# Shaping a minibinder against archease

The target is the protein archease from Thermodesulfobacteriota: MKRYEFIKHTADIGIKVYGKDKKSLFLNAAYAFFALITDLKTVTPKKEIKLEVKGQDLEDLFFNWLDELLFLFDTKGFVGCEITIEKLEQKKILAKIKGENFNPQKHPLNACIKAVTYHNFKVNHIDDRFQAQVIFDI

The starting binder, 72 residues long, is: MSRDTRVKIRFLRHYIRGRREGIADDEYFRRKLELSPKNMLSEESREELEEILEEVRKGPVETAEEILKELE

Co-folded model of the target and the binder:
Amino acid sequence: MKRYEFIKHTADIGIKVYGKDKKSLFLNAAYAFFALITDLKTVTPKKEIKLEVKGQDLEDLFFNWLDELLFLFDTKGFVGCEITIEKLEQKKILAKIKGENFNPQKHPLNACIKAVTYHNFKVNHIDDRFQAQVIFDI
Amino acid sequence: MSRDTRVKIRFLRHYIRGRREGIADDEYFRRKLELSPKNMLSEESREELEEILEEVRKGPVETAEEILKELE
């Protein structure tokens, strides 16, 4: 089963994410996000960040999850390569992410993301599977 | 809950944490407000968030915490 794919046509940059359940959807979204920014193969799990993200419902939580990852990159330069979802509830996700700070001498910068957007934003539950689409502002 | 309110909550959560942990300053958050799409954040809410960033009597972080508690 495909985990994610990039949206890179016309002026749109984003991700399509697939999961057999909610946990795998969020896990695959985090990998897709960091893989959009840099080459994951260049990232070493030197340090660990624990995070808690809250939302009002599944769509809000999914949006806030990606926005939190963007915030960590913007403020700390953090890029993750090893993600563990410790707990996923209706309104909360607890996770650990191993990675390192972005180093332009080591890590290619594949995309500069300004924002997670609601443009064509979707989180769907179809045939007992999950899929999501997110377009980023660059 | 409206999209506008969700955007305000998200901004305030990041603002409070960014300031308390010392990982982002007010300039970062002012730029985030300037870059926010107008169709995602009402002009009223944008003005409210800008006023929070300029609050000197109570402090902007303490004011953000009070408002966040009311929205959550």

The site centers on a helical stretch of the target, where the acidic Asp60, Asp67, Glu68 and Asp74 lie alongside Phe63 and Phe71. Nearby loops contribute Asp57, Thr117, Tyr118 and His119. The binder meets this surface mainly with its first two helices.

All the structures and binding effects we discuss are computed, and none has been measured. Each variant is built on the reference, the best design so far, and compared with it.

## The first helix and the acidic surface

We begin with Arg6Glu. In the binder's first helix, Arg6 forms a salt bridge with the target's Asp57 and rests against Asp60. The change is computed to be strongly unfavorable, so the reference stays. No reliable bound arrangement emerges, plausibly because a negative side chain now faces negative partners.

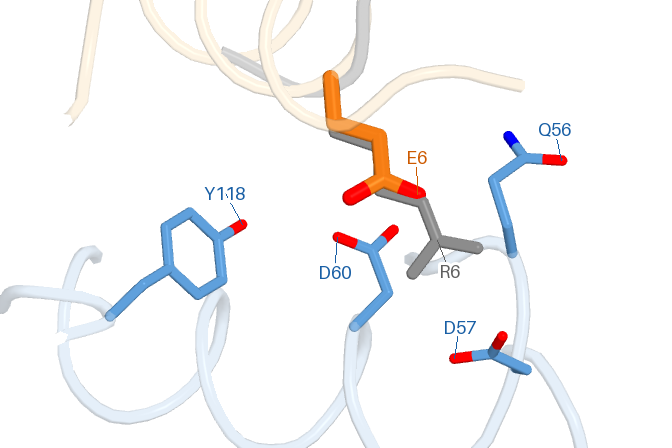
Arg6Glu near the target's Asp57 and Asp60, with the old side chain gray, the new one orange and target residues blue. The close-ups each come from a single predicted structure, whose polar contacts are dashed; a bond that most other predictions lack is treated as absent in the text.

Next come Arg17Lys, Asn39Gln and Glu66Lys. The binder's Arg17 pairs with the target's Glu68 and lies against Phe71, while Asn39, in a loop, and Glu66, in the fourth helix, have no lasting contact. This variant comes out ahead in the prediction and becomes the reference. Lys17 keeps the arginine's contacts, Gln39 grazes the target's His119, and Lys66 stays clear. Elsewhere, the binder's His14 settles against the target's Glu68, and its Glu21 bridges to Lys76. Those additions may help, but no single change can take the credit.

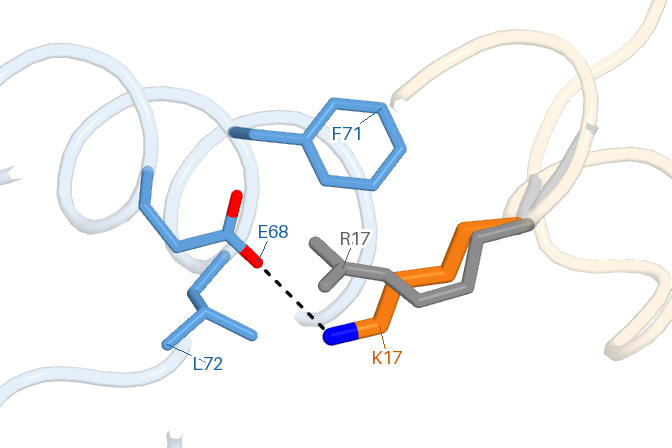
Arg17Lys beside the target's Glu68, Phe71 and Leu72.

Glu50Arg reverses a charge in the binder's third helix, at a position with no steady target contact. The prediction is essentially unchanged, and we keep the reference. The arginine finds no partner either.

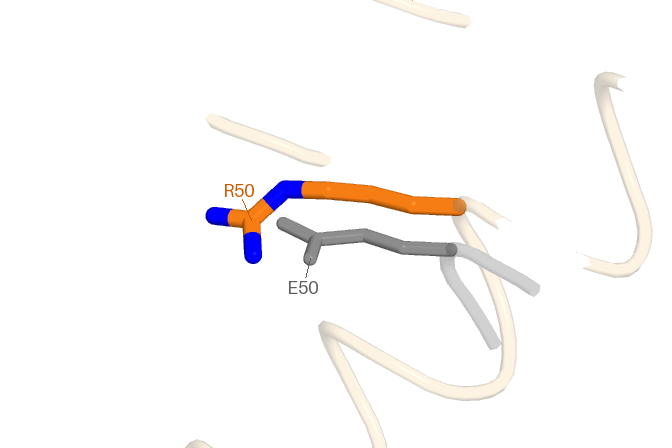
Glu50Arg, with no target residue near enough to draw.

## Along the target's helical face

Lys32Glu alters the binder's second helix, where Lys32 bridges to the target's Asp74 and hydrogen-bonds to the backbone of Lys114. It is computed to be unfavorable and is dropped. Glu32 puts like charge next to Asp74, so repulsion probably replaces attraction. The binder's Met40 also loses the target's Thr117.

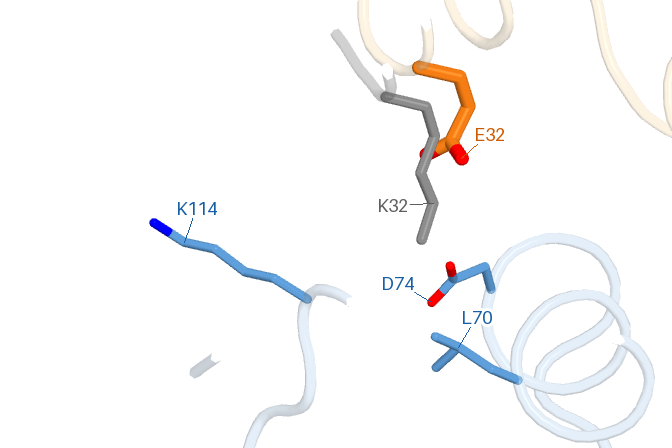
Lys32Glu near the target's Leu70, Asp74 and Lys114.

Now consider Arg13Tyr, Glu21Asp and Ile23Met. The binder's Arg13 hydrogen-bonds to the backbone of the target's Lys54, Glu21 pairs with Lys76, and Ile23, in a loop, nestles against Phe71, Thr75 and Lys76. The variant comes out far behind in the prediction and is set aside. Met23 retains its neighbors, but Tyr13 only brushes the target's Glu52 and Glu68, and the shorter Asp21 loses its salt bridge. The binder's Met1 also leaves the target's Gln56. The missing polar links are a plausible cause.

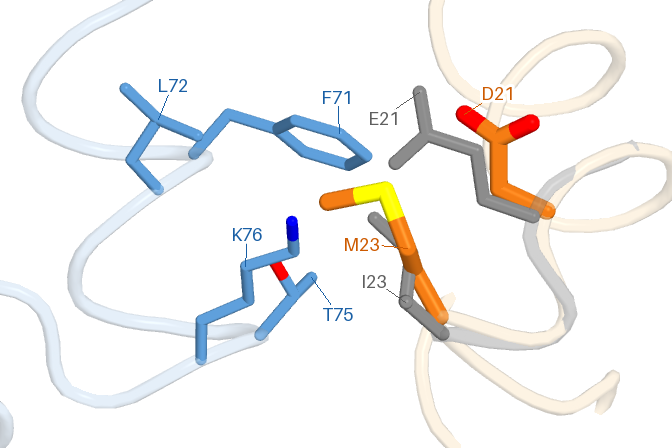
Ile23Met and Glu21Asp by the target's Phe71, Thr75 and Lys76.

Arg6Asp, Arg10His and Lys32Gln arrive together. The binder's Arg6 and Lys32 pair with the target's Asp57 and Asp74, respectively. Arg10 bridges to Asp60 and Asp67, lies against Phe63, and hydrogen-bonds to Asn64 and Tyr118. The combination is computed to be highly unfavorable, and the reference stands. Asp6 crowds the like-charged Asp60, His10 reaches only Asn64 and Asp67, and Gln32 scarcely meets the target. The binder's Arg3 gains a bridge to the target's Glu59, but this apparently cannot offset so much lost charge pairing.

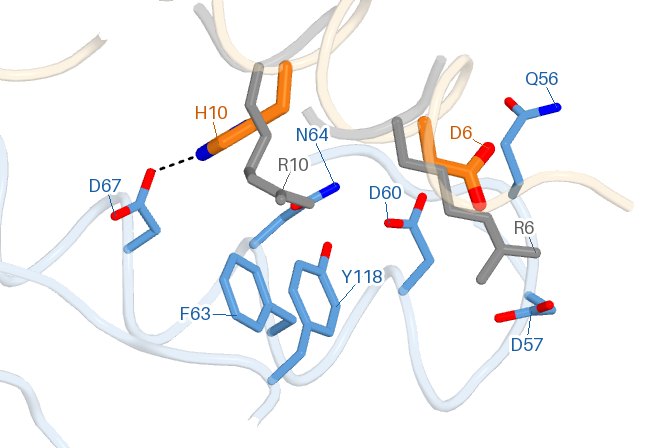
Arg10His and Arg6Asp among the target's Asp57, Asp60, Asn64 and Asp67.

What about Val7Ile, His14Arg and Ile23Leu? The binder's Val7 skims the target's Tyr118, His14 sits against Asp67 and Phe71 while hydrogen-bonding to Glu68, and Ile23 covers Phe71, Thr75 and Lys76. In the prediction this variant comes out well behind, and we discard it. Ile7 packs against Tyr118 and Arg14 bridges to Asp67 and Glu68, which looks attractive. However, Leu23 loses Phe71, the binder's Glu21 loses Lys76, and its Arg10 stops packing against Asn64. These losses may matter more than the new salt bridges.

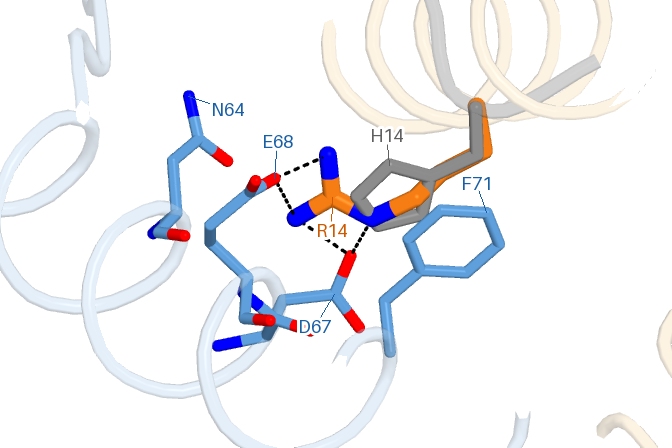
His14Arg beside the target's Asp67, Glu68 and Phe71.

## The Tyr118 loop and neighboring contacts

Take Arg3Lys, Arg6Glu and Met40Phe. The binder's Arg3 and Met40 both lean on the target's Tyr118, Met40 also meets Thr117, and Arg6 pairs with Asp57. The result is computed to be very unfavorable and is not kept. The binder cannot be placed with confidence. Arg6Glu did that alone, so we learn little about its companions.

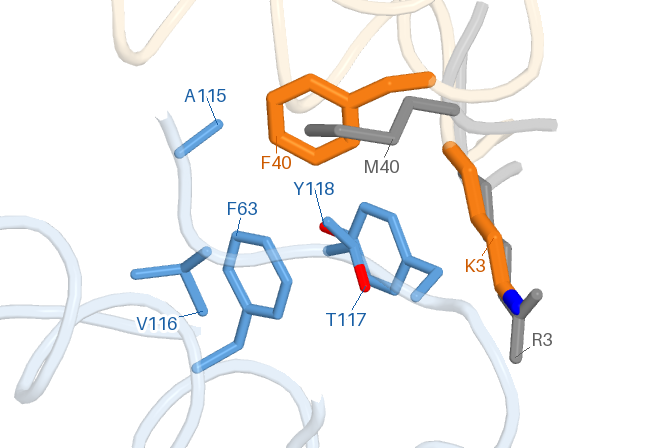
Met40Phe and Arg3Lys near the target's Phe63, Thr117 and Tyr118.

We turn to Lys17Asp, Phe29Ile and Gln39Tyr. The binder's Lys17 pairs with the target's Glu68 and shares Phe71 with the second helix's Phe29, while Gln39 grazes His119. This set comes out far behind in the prediction, leaving the reference in place. There is no dependable bound structure to inspect. An acid facing Glu68 and a lost aromatic partner for Phe71 are both reasonable suspects.

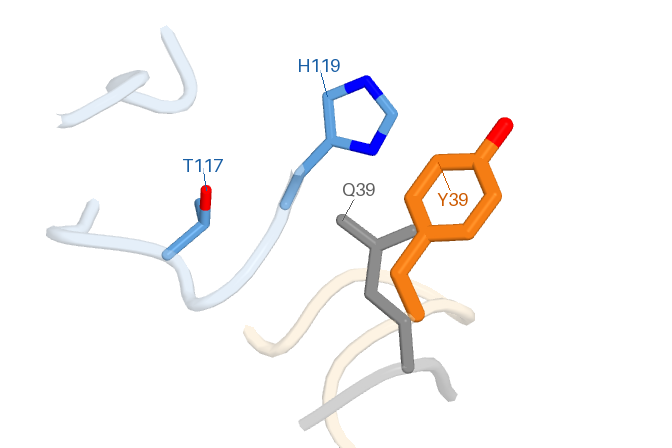
Gln39Tyr next to the target's Thr117 and His119.

Another variant combines Phe29Leu, Lys32Arg and Gln39Tyr. The binder's Phe29 contacts the target's Phe71, Lys32 holds Asp74 and the Lys114 backbone, and Gln39 lightly meets His119. These changes are computed to be strongly unfavorable and go no further. Tyr39 rests on Thr117, but Leu29 loses contact and Arg32 switches to Asp67. Even substitutions within a chemical class may disturb the fit, though we cannot separate their effects here.

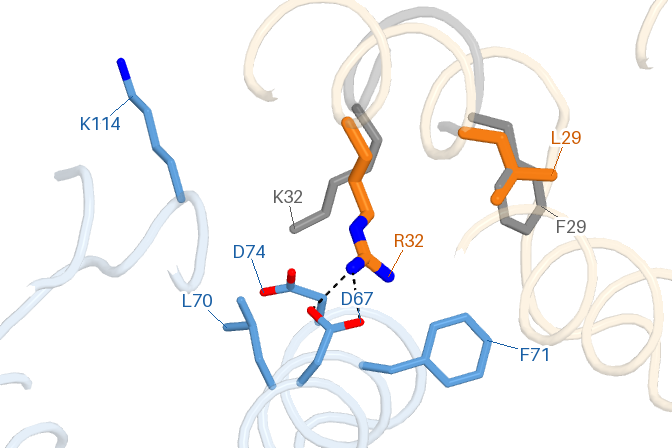
Lys32Arg and Phe29Leu near the target's Asp67, Phe71 and Asp74.

With Arg6Lys we revisit the binder residue that bridges to the target's Asp57 and touches Asp60. It comes out level in the prediction, so arginine stays. Lys6 lies against the target's Gln56 and Asp60 without the salt bridge. Given the result with glutamate, suitable charge in this acidic region seems more important than that particular pairing.

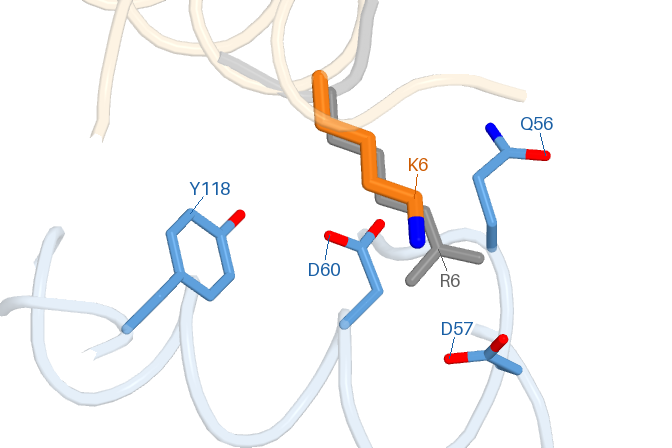
Arg6Lys among the target's Gln56, Asp57 and Asp60.

## The binder's helices and connecting loops

Leu53Phe changes a residue in the binder's third helix that has no persistent contact with the target. It is computed to be favorable, and we carry it into the new reference. Phe53 also stays off the target, yet the binder's Lys38 now bridges to the target's Asp12 and meets His119, while Met40 releases Thr117. The larger side chain may alter internal packing and reposition that loop, although the contacts do not establish this.

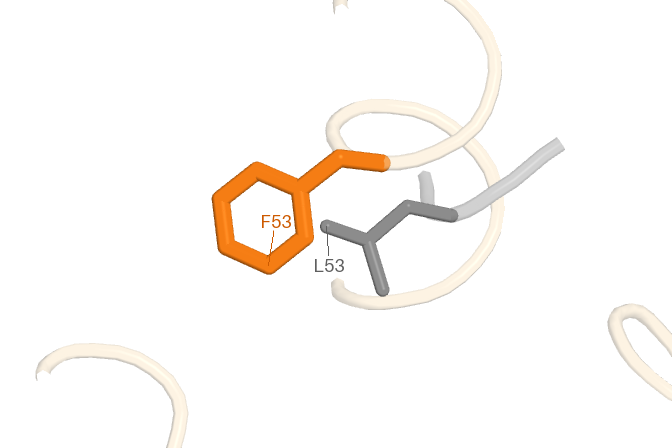
Leu53Phe, with no target residue close enough to show.

Next we have His14Val, Ala24Tyr and Lys32Phe. The binder's His14 touches the target's Asp67 and Phe71 and hydrogen-bonds to Glu68. Ala24, in a loop, just reaches Thr75, and Lys32 engages Asp74 and the Lys114 backbone. The prediction puts this variant far behind, and it is dropped. No convincing complex forms, perhaps because valine and phenylalanine cannot supply the polar interactions those acids had.

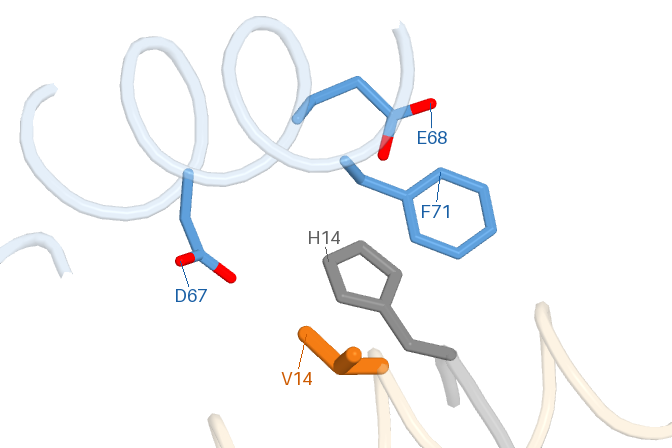
His14Val beside the target's Asp67, Glu68 and Phe71.

Consider Arg3Phe, Arg6Gly and Met40Thr. In this reference, the binder's Arg3 bridges to the target's Glu59, Arg6 bridges to Asp57, and Arg3 and Met40 both contact Tyr118. The trio is computed to be highly unfavorable, so the reference holds. The binder's placement is again uncertain. Removing positive charges from an acidic region could explain this, and glycine may also loosen the helix.

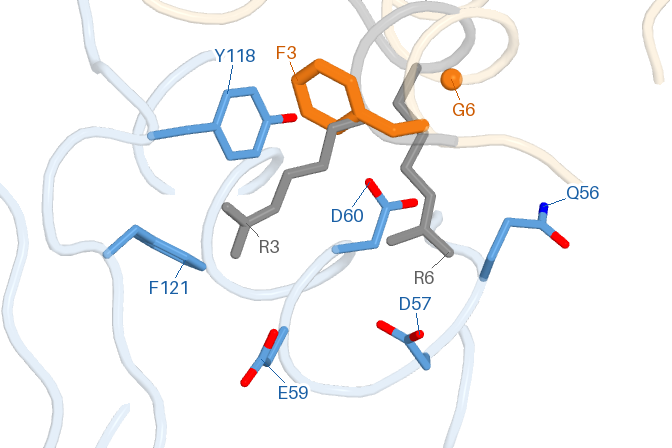
Arg6Gly and Arg3Phe near the target's Asp57, Glu59, Asp60 and Tyr118.

Ile23Met, Ala24Ile and Glu34Lys all fall in binder loops. Ile23 rests on the target's Phe71, Thr75 and Lys76, Ala24 skims Thr75, and Glu34 has no regular partner. The variant comes out a long way behind in the prediction and is not adopted. Met23 loses Thr75, and neither Ile24 nor Lys34 holds a contact. The binder's Met40 regains the target's Thr117, but its Lys17 leaves Phe71 and its Lys38 leaves Asp12 and His119. The cost may be spread across the interface.

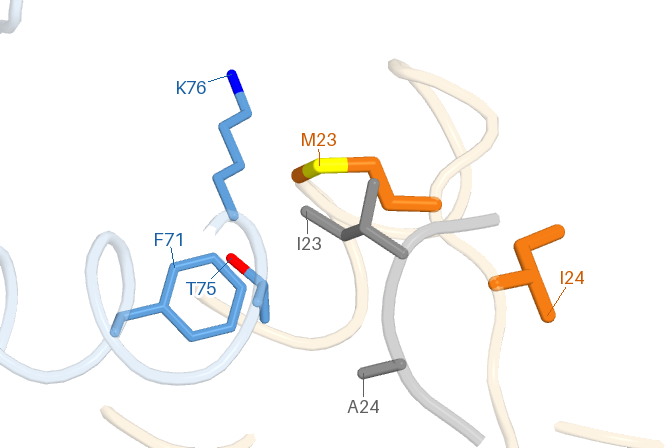
Ile23Met and Ala24Ile by the target's Phe71, Thr75 and Lys76.

Arg46Lys, Glu48Arg and Glu50Arg lie in the binder's third helix, where none of the old residues steadily touches the target. Together they are computed to be favorable, giving a new reference. The replacements stay clear too. Elsewhere, the binder's Glu34 bridges to the target's Lys114, Met40 meets His119, and Arg13 hydrogen-bonds to the Lys54 backbone, while Arg10 gives up packing against Asn64 and Tyr118. Added positive charge may suit this acidic site, but Glu50Arg alone made no clear difference earlier, so the cause remains uncertain.

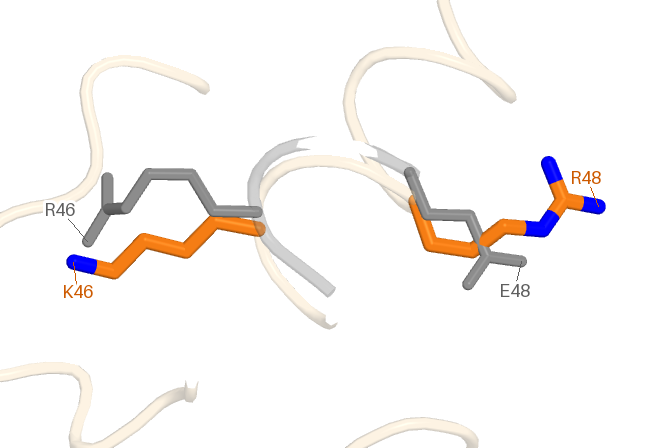
Arg46Lys and Glu48Arg, with no target residue within drawing range.

## The assembled interface

That reference is the best design overall, and it comes out far ahead of the start in the prediction, with a confidently modelled interface. It carries Arg17Lys, Asn39Gln, Arg46Lys, Glu48Arg, Glu50Arg, Leu53Phe and Glu66Lys.

Its sequence is: MSRDTRVKIRFLRHYIKGRREGIADDEYFRRKLELSPKQMLSEESKERLREIFEEVRKGPVETAEKILKELE

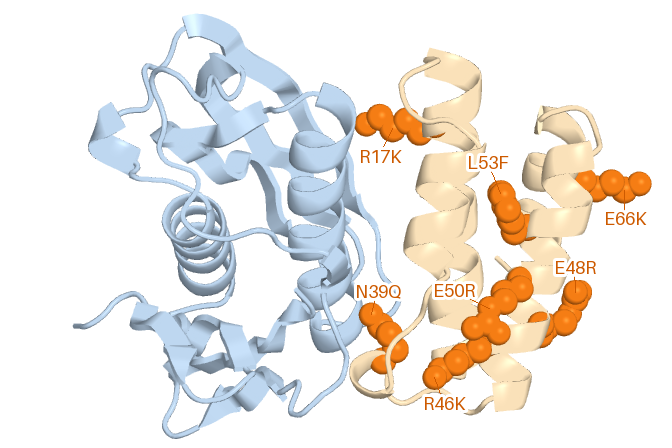
The final complex, with the target pale blue, the binder pale orange and side chains that differ from the start as orange spheres.

What does this target want? The predictions favor positive binder side chains along its acidic surface: arginine or lysine at 6 near Asp57 and Asp60, Arg10 at Asp60, Lys17 at Glu68 and Lys32 at Asp74. Around the target's Phe71, they favor keeping the binder's His14, the branched Ile23 and the aromatic Tyr28 and Phe29, although the evidence comes from combined changes and Tyr28 was never varied.

At the edges, the best model pairs the binder's Glu21, Glu34 and Lys38 with the target's Lys76, Lys114 and Asp12, respectively, and packs its Arg3, Val7 and Met40 against Tyr118. Behind the interface, the predictions favor phenylalanine at binder position 53. They argue most directly against acids at binder positions 6 and 32, and more tentatively against trading established packing around the target's Phe71 for new contacts.